# Reading a nanobody interface, residue by residue

## The starting design and how it sits

The target is a pyridoxamine 5'-phosphate oxidase N-terminal domain-containing protein from Solirubrobacter, and the binder is a nanobody. All structures and outcomes here are computed predictions, and none comes from an experiment.

Target sequence: MTSLRDLADESFVSLTTFRRSGEGVPTTVWVTADPDGDGLVVMTIDGSGKVKRVRGNPRVTLRPCGRLGKVDDDAPTVEATARVGAFTDRIEQAFKDAYGAEYHVIRGVERLTSDKQRVALHLTAA

Starting nanobody: QVQLQESGGGSVQAGGSLRLSCVASGSTFIIDFMDWYRQAPGKQRELVAGISVAGSTRYGDFVKGRFTISRDNAKNTVYLQMDSLKPEDTAVYYCAAVRLSFGELSPPYWGHGTQVTVSS

Here is the predicted structure of the unmutated complex.
Amino acid sequence: MTSLRDLADESFVSLTTFRRSGEGVPTTVWVTADPDGDGLVVMTIDGSGKVKRVRGNPRVTLRPCGRLGKVDDDAPTVEATARVGAFTDRIEQAFKDAYGAEYHVIRGVERLTSDKQRVALHLTAA
Amino acid sequence: QVQLQESGGGSVQAGGSLRLSCVASGSTFIIDFMDWYRQAPGKQRELVAGISVAGSTRYGDFVKGRFTISRDNAKNTVYLQMDSLKPEDTAVYYCAAVRLSFGELSPPYWGHGTQVTVSS
């Protein structure tokens, strides 16, 4: 059985958040171990669909995937609960530690092209 | 709106070389990940090589030093230098690209492919 924390070894996961109708909406997201707990953390933006869905329904599922978003037919599905929180310096440092130069280059482009406010999704075992 | 166009395919004899190019157009942003995949008739598409915007590379197991991926970020162009080609390398080669924005990956963009044929 794959635990939520085991997915911290993945760079990307397929995160499914749910509409009020119950329809799942998968997105492929960067993840790392949550420095503030036992689960995972996802970087996103305030006002994103993921954030709106999580605020309406905190249940999520995760499946490991590659960077093209492909989920193998036999990939495990992990149940979790998501909470929206601030994108703190501690969380940013966790992403820097996990992704190094990749984080810095991508973040540099984001800062030049957007004033969107980042938030975190804290994922804990269901 | 991103379109990927491969070029440089063709026919060569075993032991020969080809250089593939893939240009991304219709984008005003740098593409974060650009990969090459290949598909032979009756087989699943498989990773050949990939390169990130930061220059980090990855290769399929079968490549073992025969191919080299590189990119020119200013042109949103990725290259695949293929040396020591074998008949087993015969396939359609596809360029793929994904963008990472605030922790989320776009769906992949795919090119139309370019045929590589290696005769013995």

Residues are numbered sequentially along each chain, without an antibody numbering scheme.

The nanobody's CDR3 runs along a target strand, with G103 and L105 making backbone hydrogen bonds to the target's W30 and T28. Between them, E104 forms a salt bridge with target K50. Nearby, the binder's F102 lies among target I45, E110, S114, K116 and R118, while its L100 touches target F12, W30 and I106.

CDR2 meets the target helix carrying A101, E102 and V105. In CDR1, F33 rests against target F12 and R67, and D35 pairs with that same arginine. Framework residues Y37 and W110 touch target L68.

Each step makes one or two replacements in the nanobody and is compared with the current lead, the best design so far.

## CDR3 and the target's strands

What happens when F33->Y in CDR1 is combined with F102->D in CDR3?

The design is predicted to bind far more weakly and is not carried forward. The model cannot place it reliably, so its contacts are unknown. Aspartate removes a large ring and puts a negative charge where phenylalanine lies beside target I45 and E110. That is a plausible cause, although this step cannot separate it from the tyrosine's effect.

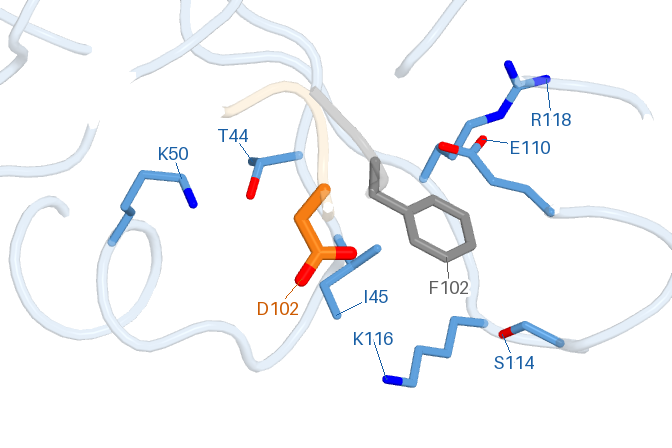
F102->D is overlaid on the earlier pose near target I45, E110, K116 and R118, with the old side chain gray, the new one orange and target residues blue. Only one of the repeated predictions is pictured each time, with dashes for its possible hydrogen bonds; only those that persist from model to model count as bonds in the text.

How does the pair F33->W and L105->I fare?

It ranks lower, and the starting design remains the current lead. Tryptophan stays against target R67 but loses F12. In CDR3, isoleucine keeps the backbone bond to target T28 and the contact with F12, but no longer reaches R67. Either change of shape could loosen the fit around these target loops.

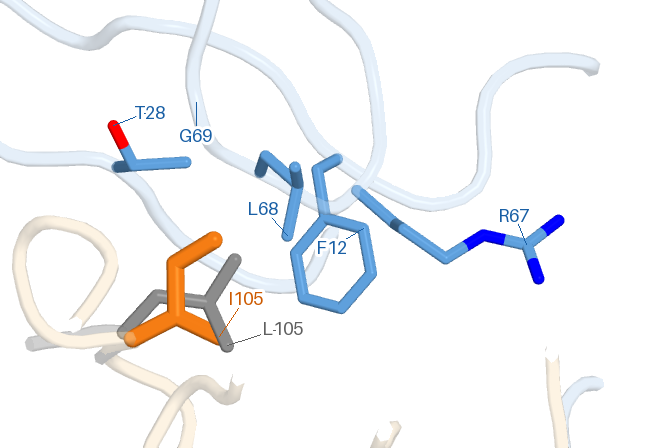
L105->I is shown with target F12, T28 and R67.

What does G103->I do in CDR3?

Predicted affinity is lower, so glycine stays. The backbone bond to target W30 disappears, and isoleucine instead touches target I45 and bonds through its backbone to K50. The binder's neighboring F102 shifts too, gaining target M43 and I106 while losing S114 and its bond to E110. Glycine probably permits a close approach to the target that a branched side chain obstructs.

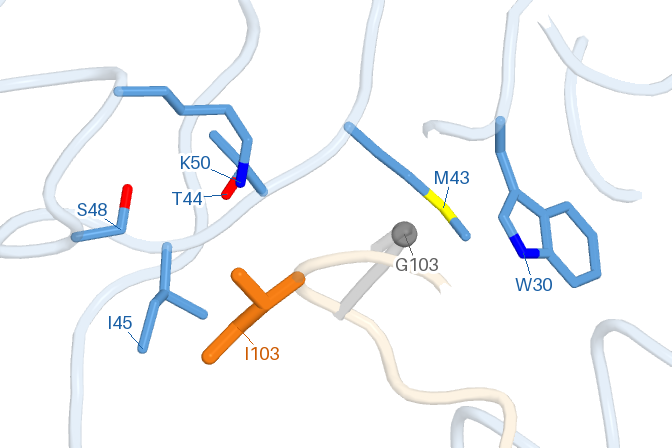
G103->I appears among target W30, M43, I45 and K50.

## CDR2 and CDR3 beside the helices

What follows from I51->Q in CDR2 together with F102->W?

The pair is predicted to be neutral and is not adopted. Position 51 only grazes target R67 with either side chain. Tryptophan preserves the contacts with target I45, E110, K116 and R118 and the backbone bond to E110, while trading S114 for R107. The site appears to accommodate another aromatic ring, which can lie along the long side chains of lysine and arginine.

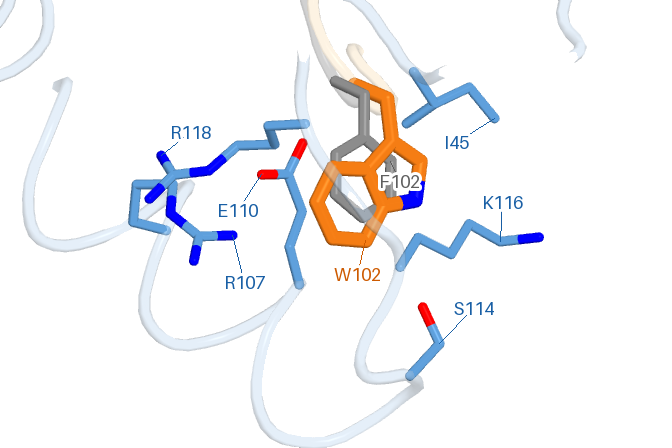
F102->W is drawn with target I45, R107, E110, S114, K116 and R118.

And if both positions take leucine, as I51->L and F102->L?

This combination is computed to be unfavorable, leaving the current lead unchanged. Position 51 remains marginal to the interface. L102 holds on to target I45 and E110, including the backbone bond, but loses S114, K116 and R118. The smaller side chain is the likelier cause, though an effect of L51 within the nanobody cannot be excluded.

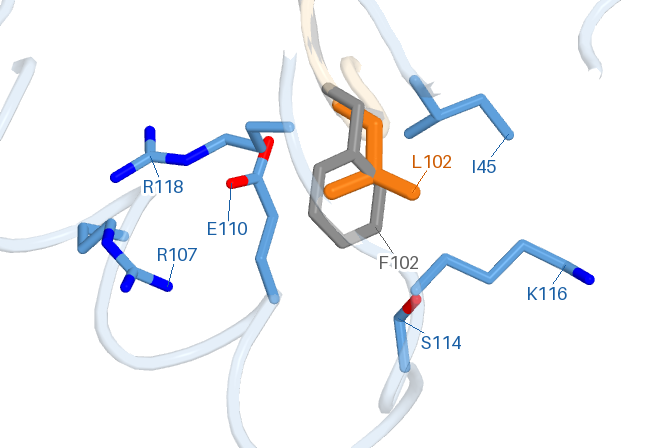
F102->L is shown near target I45, E110, S114, K116 and R118.

What is the effect of S52->H in CDR2?

The variant is predicted to bind more weakly, and serine is retained. Serine hydrogen-bonds to target E102, whereas histidine simply leans on E102 and V105. Elsewhere, the binder's S56 picks up a bond to E102 and its I30 meets target V109. These additions apparently do not make up for losing a small, well-placed hydroxyl.

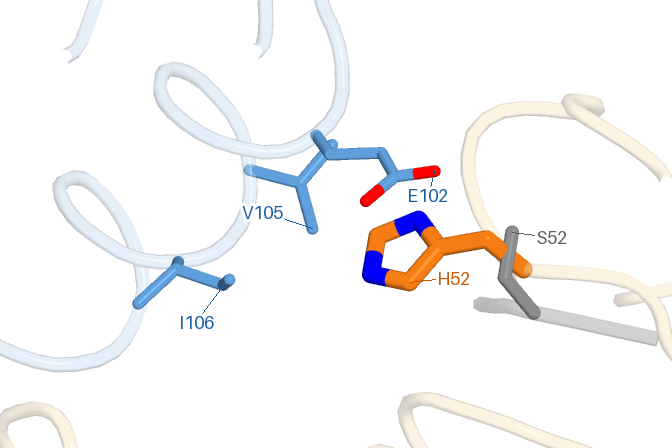
S52->H faces target E102, V105 and I106.

How does the design respond to L100->V in CDR3?

Its predicted affinity is about the same, so the current lead keeps leucine. Valine still touches target W30 and I106 but falls short of F12, and the binder's S52 settles against target E102. In this setting, leucine's extra reach seems to add little.

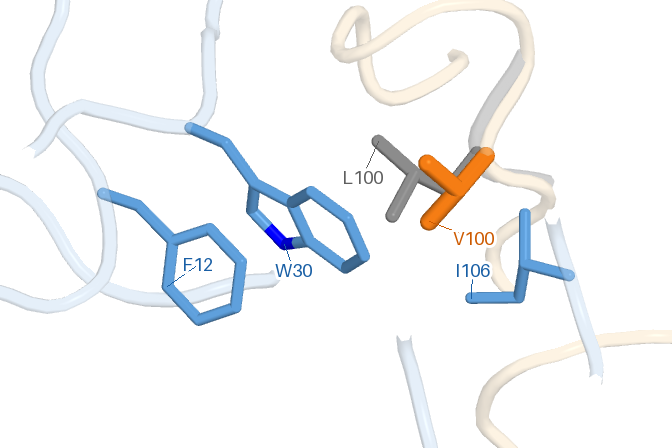
L100->V is drawn beside target F12, W30 and I106.

What about F102->I on its own?

This replacement is predicted to be strongly deleterious and is dropped. Isoleucine contacts target I45 and E110 but gives up S114, K116 and R118. Unlike leucine, it also loses the backbone bond to E110, perhaps because it branches so close to the main chain. Taken together, the variants at 102 suggest that hydrophobicity is not enough and that the site favors a broad, flat ring.

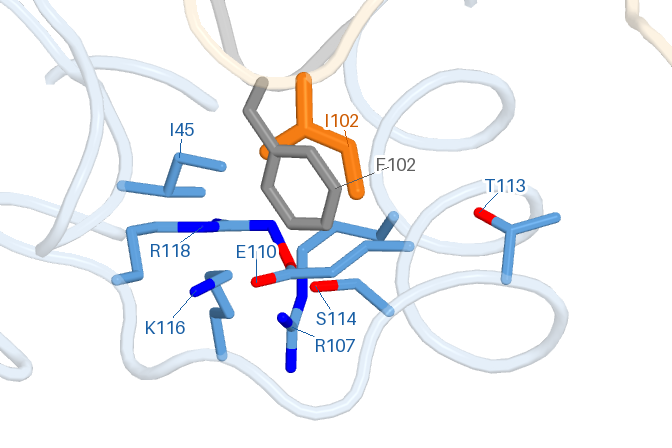
F102->I sits among target I45, E110, S114, K116 and R118.

## Around target F12, W30 and R67

Where does D35->M in CDR1 leave the design?

It ranks far lower, and aspartate stays. No dependable bound arrangement emerges for the variant. Uncharged methionine cannot reproduce the salt bridge to target R67. That bridge may matter all the more because the binder's own positively charged R58 also lies close to R67.

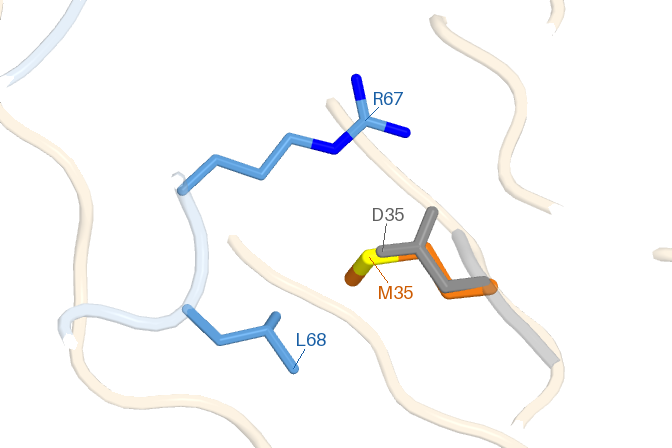
D35->M is overlaid on the earlier pose beside target R67 and L68.

What comes of pairing V53->I in CDR2 with L105->Y in CDR3?

The design is predicted to bind more tightly and becomes the current lead, carrying both replacements forward. I53 extends valine's contact with target V105 to include I106. Y105 keeps target F12 and the backbone bond to T28, lets go of R67, and both touches and hydrogen-bonds to W30.

CDR1 also engages the helix: the binder's I30 meets target I106 and V109, while its D32 comes near the like-charged target E102. Fuller hydrophobic contact and the new hydrogen bond could both contribute, and this step cannot divide the credit.

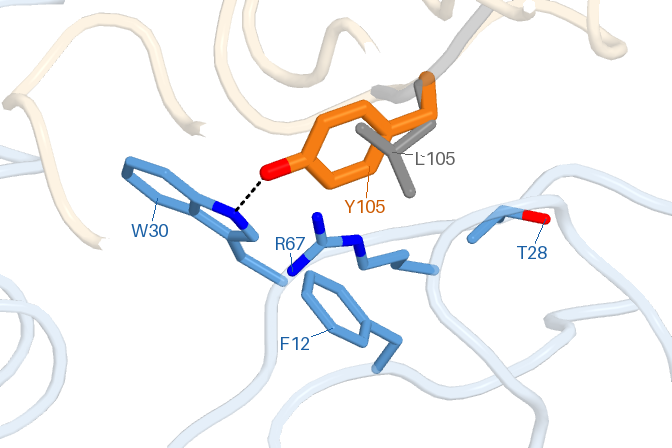
L105->Y is shown with target F12, T28, W30 and R67.

How does F33->Y behave alone in this design?

It is predicted to be neutral and is not kept. Tyrosine lies against target F12 and R67 just as phenylalanine does, while the binder's R58 loses its packing against R67. The added hydroxyl finds no partner on the target and appears to be merely tolerated.

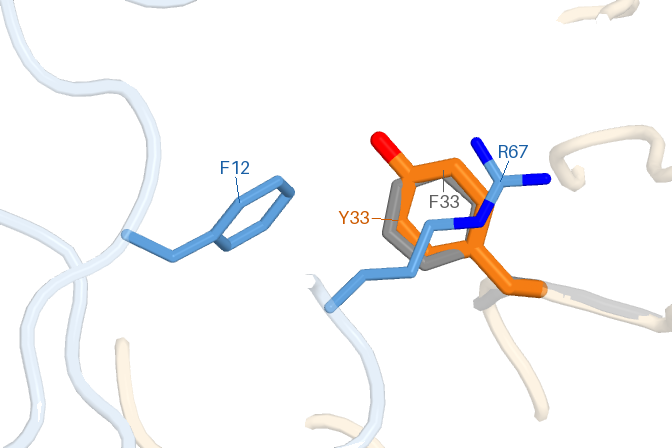
F33->Y is drawn against target F12 and R67.

What results from F33->T together with E104->Y in CDR3?

Predicted affinity falls steeply, and the current lead stands. The model finds no convincing placement for this variant. Threonine removes the ring that rests on target F12 and R67. Tyrosine replaces a glutamate that touches target T27 and V29 and forms a salt bridge with K50. Either loss could be responsible, or both.

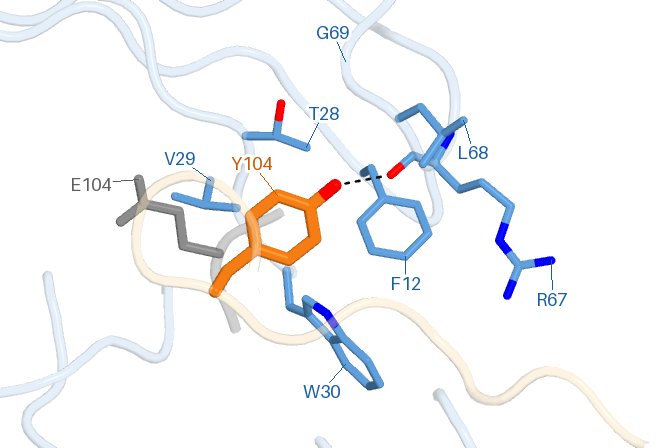
E104->Y is shown with target F12, T28, V29, W30 and R67.

What does L100->V do with I53 and Y105 present?

Here it is predicted to be beneficial, and the variant becomes the current lead. Leucine in this background touches target W30 and I106, whereas valine touches only I106, so added contact does not explain the gain. With the binder's Y105 now against W30, a smaller neighbor may relieve crowding. That would fit the same replacement being neutral earlier.

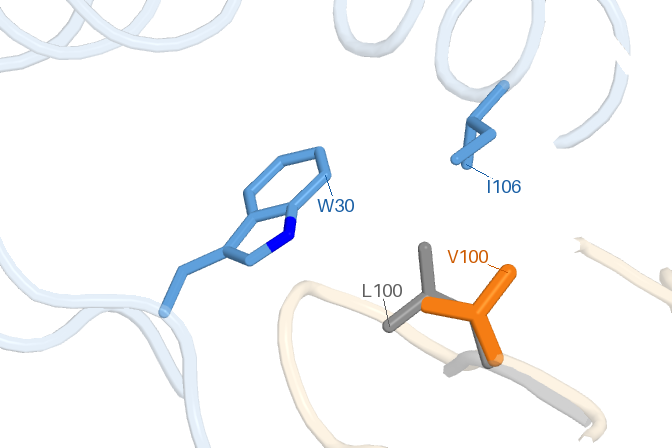
L100->V appears with target W30 and I106.

## CDR1 and the neighboring CDR3 surface

How do the CDR1 replacements D32->G and F33->Y fare together?

They are computed to be highly unfavorable, and neither is kept. D32 lies against target E102 and I106, despite sharing E102's charge, and glycine makes no lasting contact in its place. Y33 keeps target F12 and R67 and adds a hydrogen bond to E102. Removing a repulsion and gaining a bond are not enough here, possibly because glycine sacrifices packing and loosens the loop.

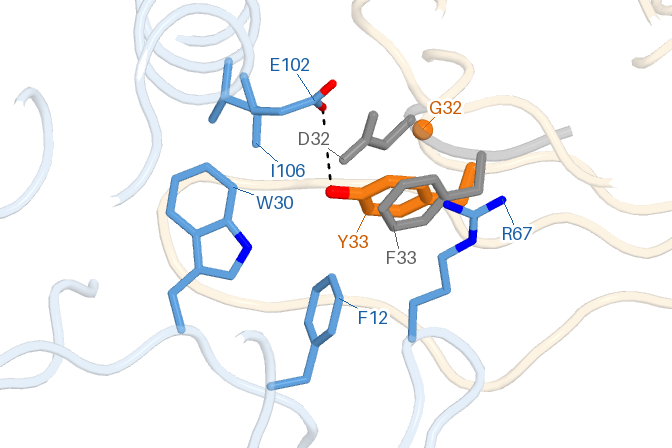
D32->G and F33->Y are shown with target F12, R67, E102 and I106.

And F33->Y by itself, now that position 100 is valine?

The variant ranks lower, so phenylalanine stays. Tyrosine retains target R67 but loses F12, a contact it kept when it was neutral beside the binder's L100. Its fit seems to depend on the surrounding residues. The drop is smaller than in the previous step, suggesting that D32->G adds a cost of its own there.

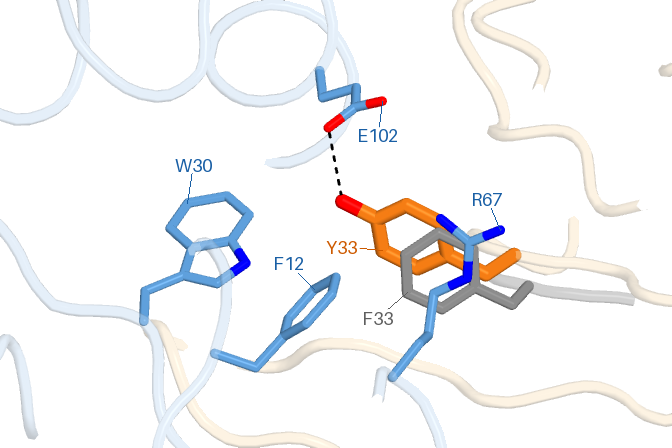
F33->Y is drawn near target F12, W30, R67 and E102.

What happens when F33->Y is joined by I31->F?

Predicted binding is much weaker, and the current lead is unchanged. Position 31 has no persistent target contact with either side chain. Y33, however, leaves target F12 and R67 for E102, and the binder's I30 loses target V109 and E110. New contacts from the binder's S52, V100 and Y105 do not compensate. Since the loss exceeds that of F33->Y alone, the bulky F31 may be reshaping CDR1.

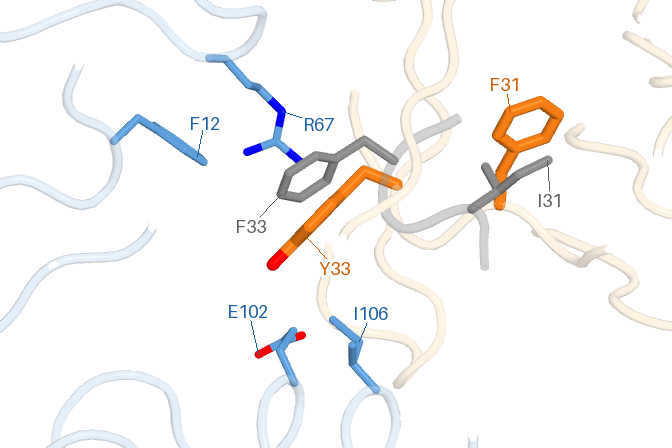
I31->F and F33->Y appear with target F12, R67, E102 and I106.

What does the reversal Y105->L in CDR3 do?

It is predicted to be deleterious, so tyrosine remains. Leucine keeps target F12 and T28 and regains R67, but loses both the packing and the hydrogen bond with W30. The binder's I30 also slips from target V109 and E110, while its F29 meets target T113. This single replacement shows that Y105 itself contributes to predicted affinity in this design, probably through W30.

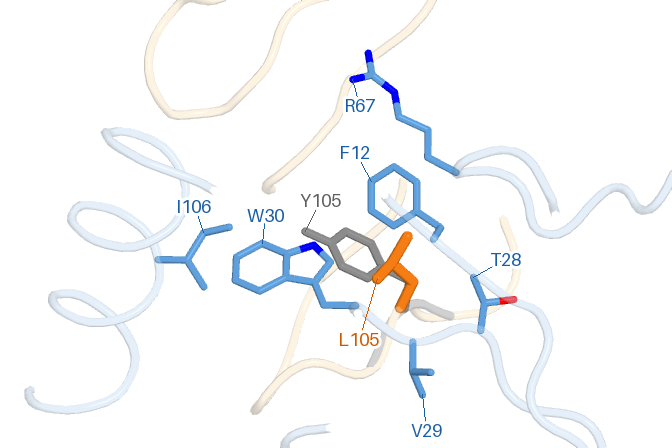
Y105->L is shown beside target F12, T28, W30 and R67.

How does D35->N compare with the current lead?

The variant is predicted to bind more weakly and is set aside. Asparagine is close to aspartate in size but has no charge. The salt bridge to target R67 vanishes, leaving only a glancing touch on L68, and the binder's F102 loses target S114. Alongside the methionine result, this points to negative charge as the useful feature at 35.

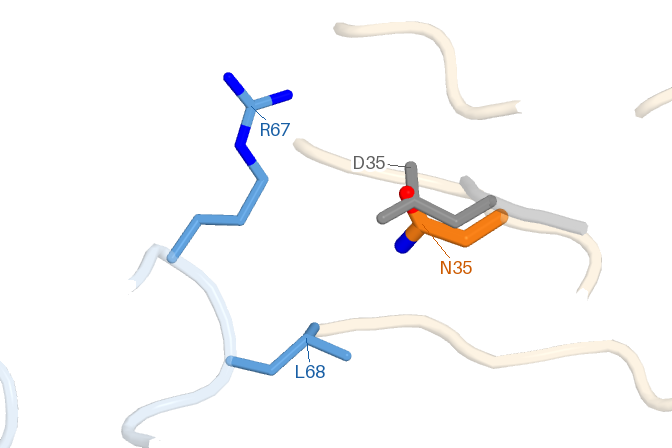
D35->N is drawn with target R67 and L68.

## The assembled interface

The best design overall carries V53->I, L100->V and L105->Y. It ranks far higher than the starting nanobody, and its interface is modelled with confidence.

Final nanobody: QVQLQESGGGSVQAGGSLRLSCVASGSTFIIDFMDWYRQAPGKQRELVAGISIAGSTRYGDFVKGRFTISRDNAKNTVYLQMDSLKPEDTAVYYCAAVRVSFGEYSPPYWGHGTQVTVSS

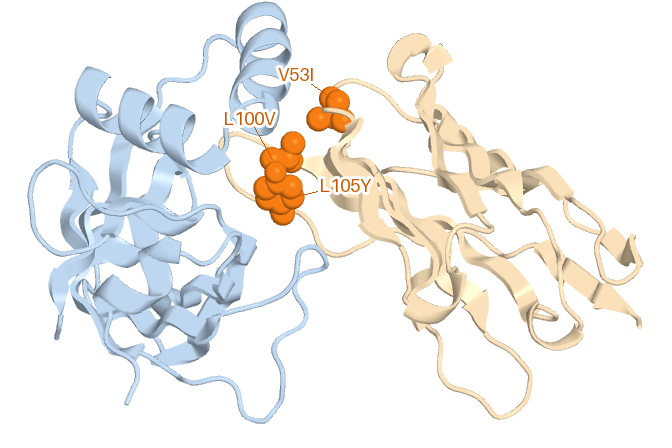
The whole final complex shows the target in pale blue and the binder in pale orange, with side chains that differ from the start as orange spheres.

## What this target wants from a binder

In CDR3, the predictions favor an aromatic ring at 102, spanning target I45 to K116 and R118, and glycine at 103 for the backbone bond to target W30. They favor tyrosine at 105 against W30, accompanied by a compact valine at 100 against target I106. The binder's E104 supplies a salt bridge to target K50, though it is never tested alone.

In CDR1, they favor phenylalanine at 33 on target F12 and R67, and aspartate at 35 to pair with R67. In CDR2, a small hydrogen-bonding serine at 52 suits target E102. Isoleucine at 53 covers target V105 and I106, although its separate benefit is unknown.

The predictions argue against aliphatic residues at 102, branched bulk at 103, histidine at 52 and loss of the charge at 35. They also discourage glycine at 32 and phenylalanine at 31, each seen only with tyrosine at 33, which is itself neutral at best.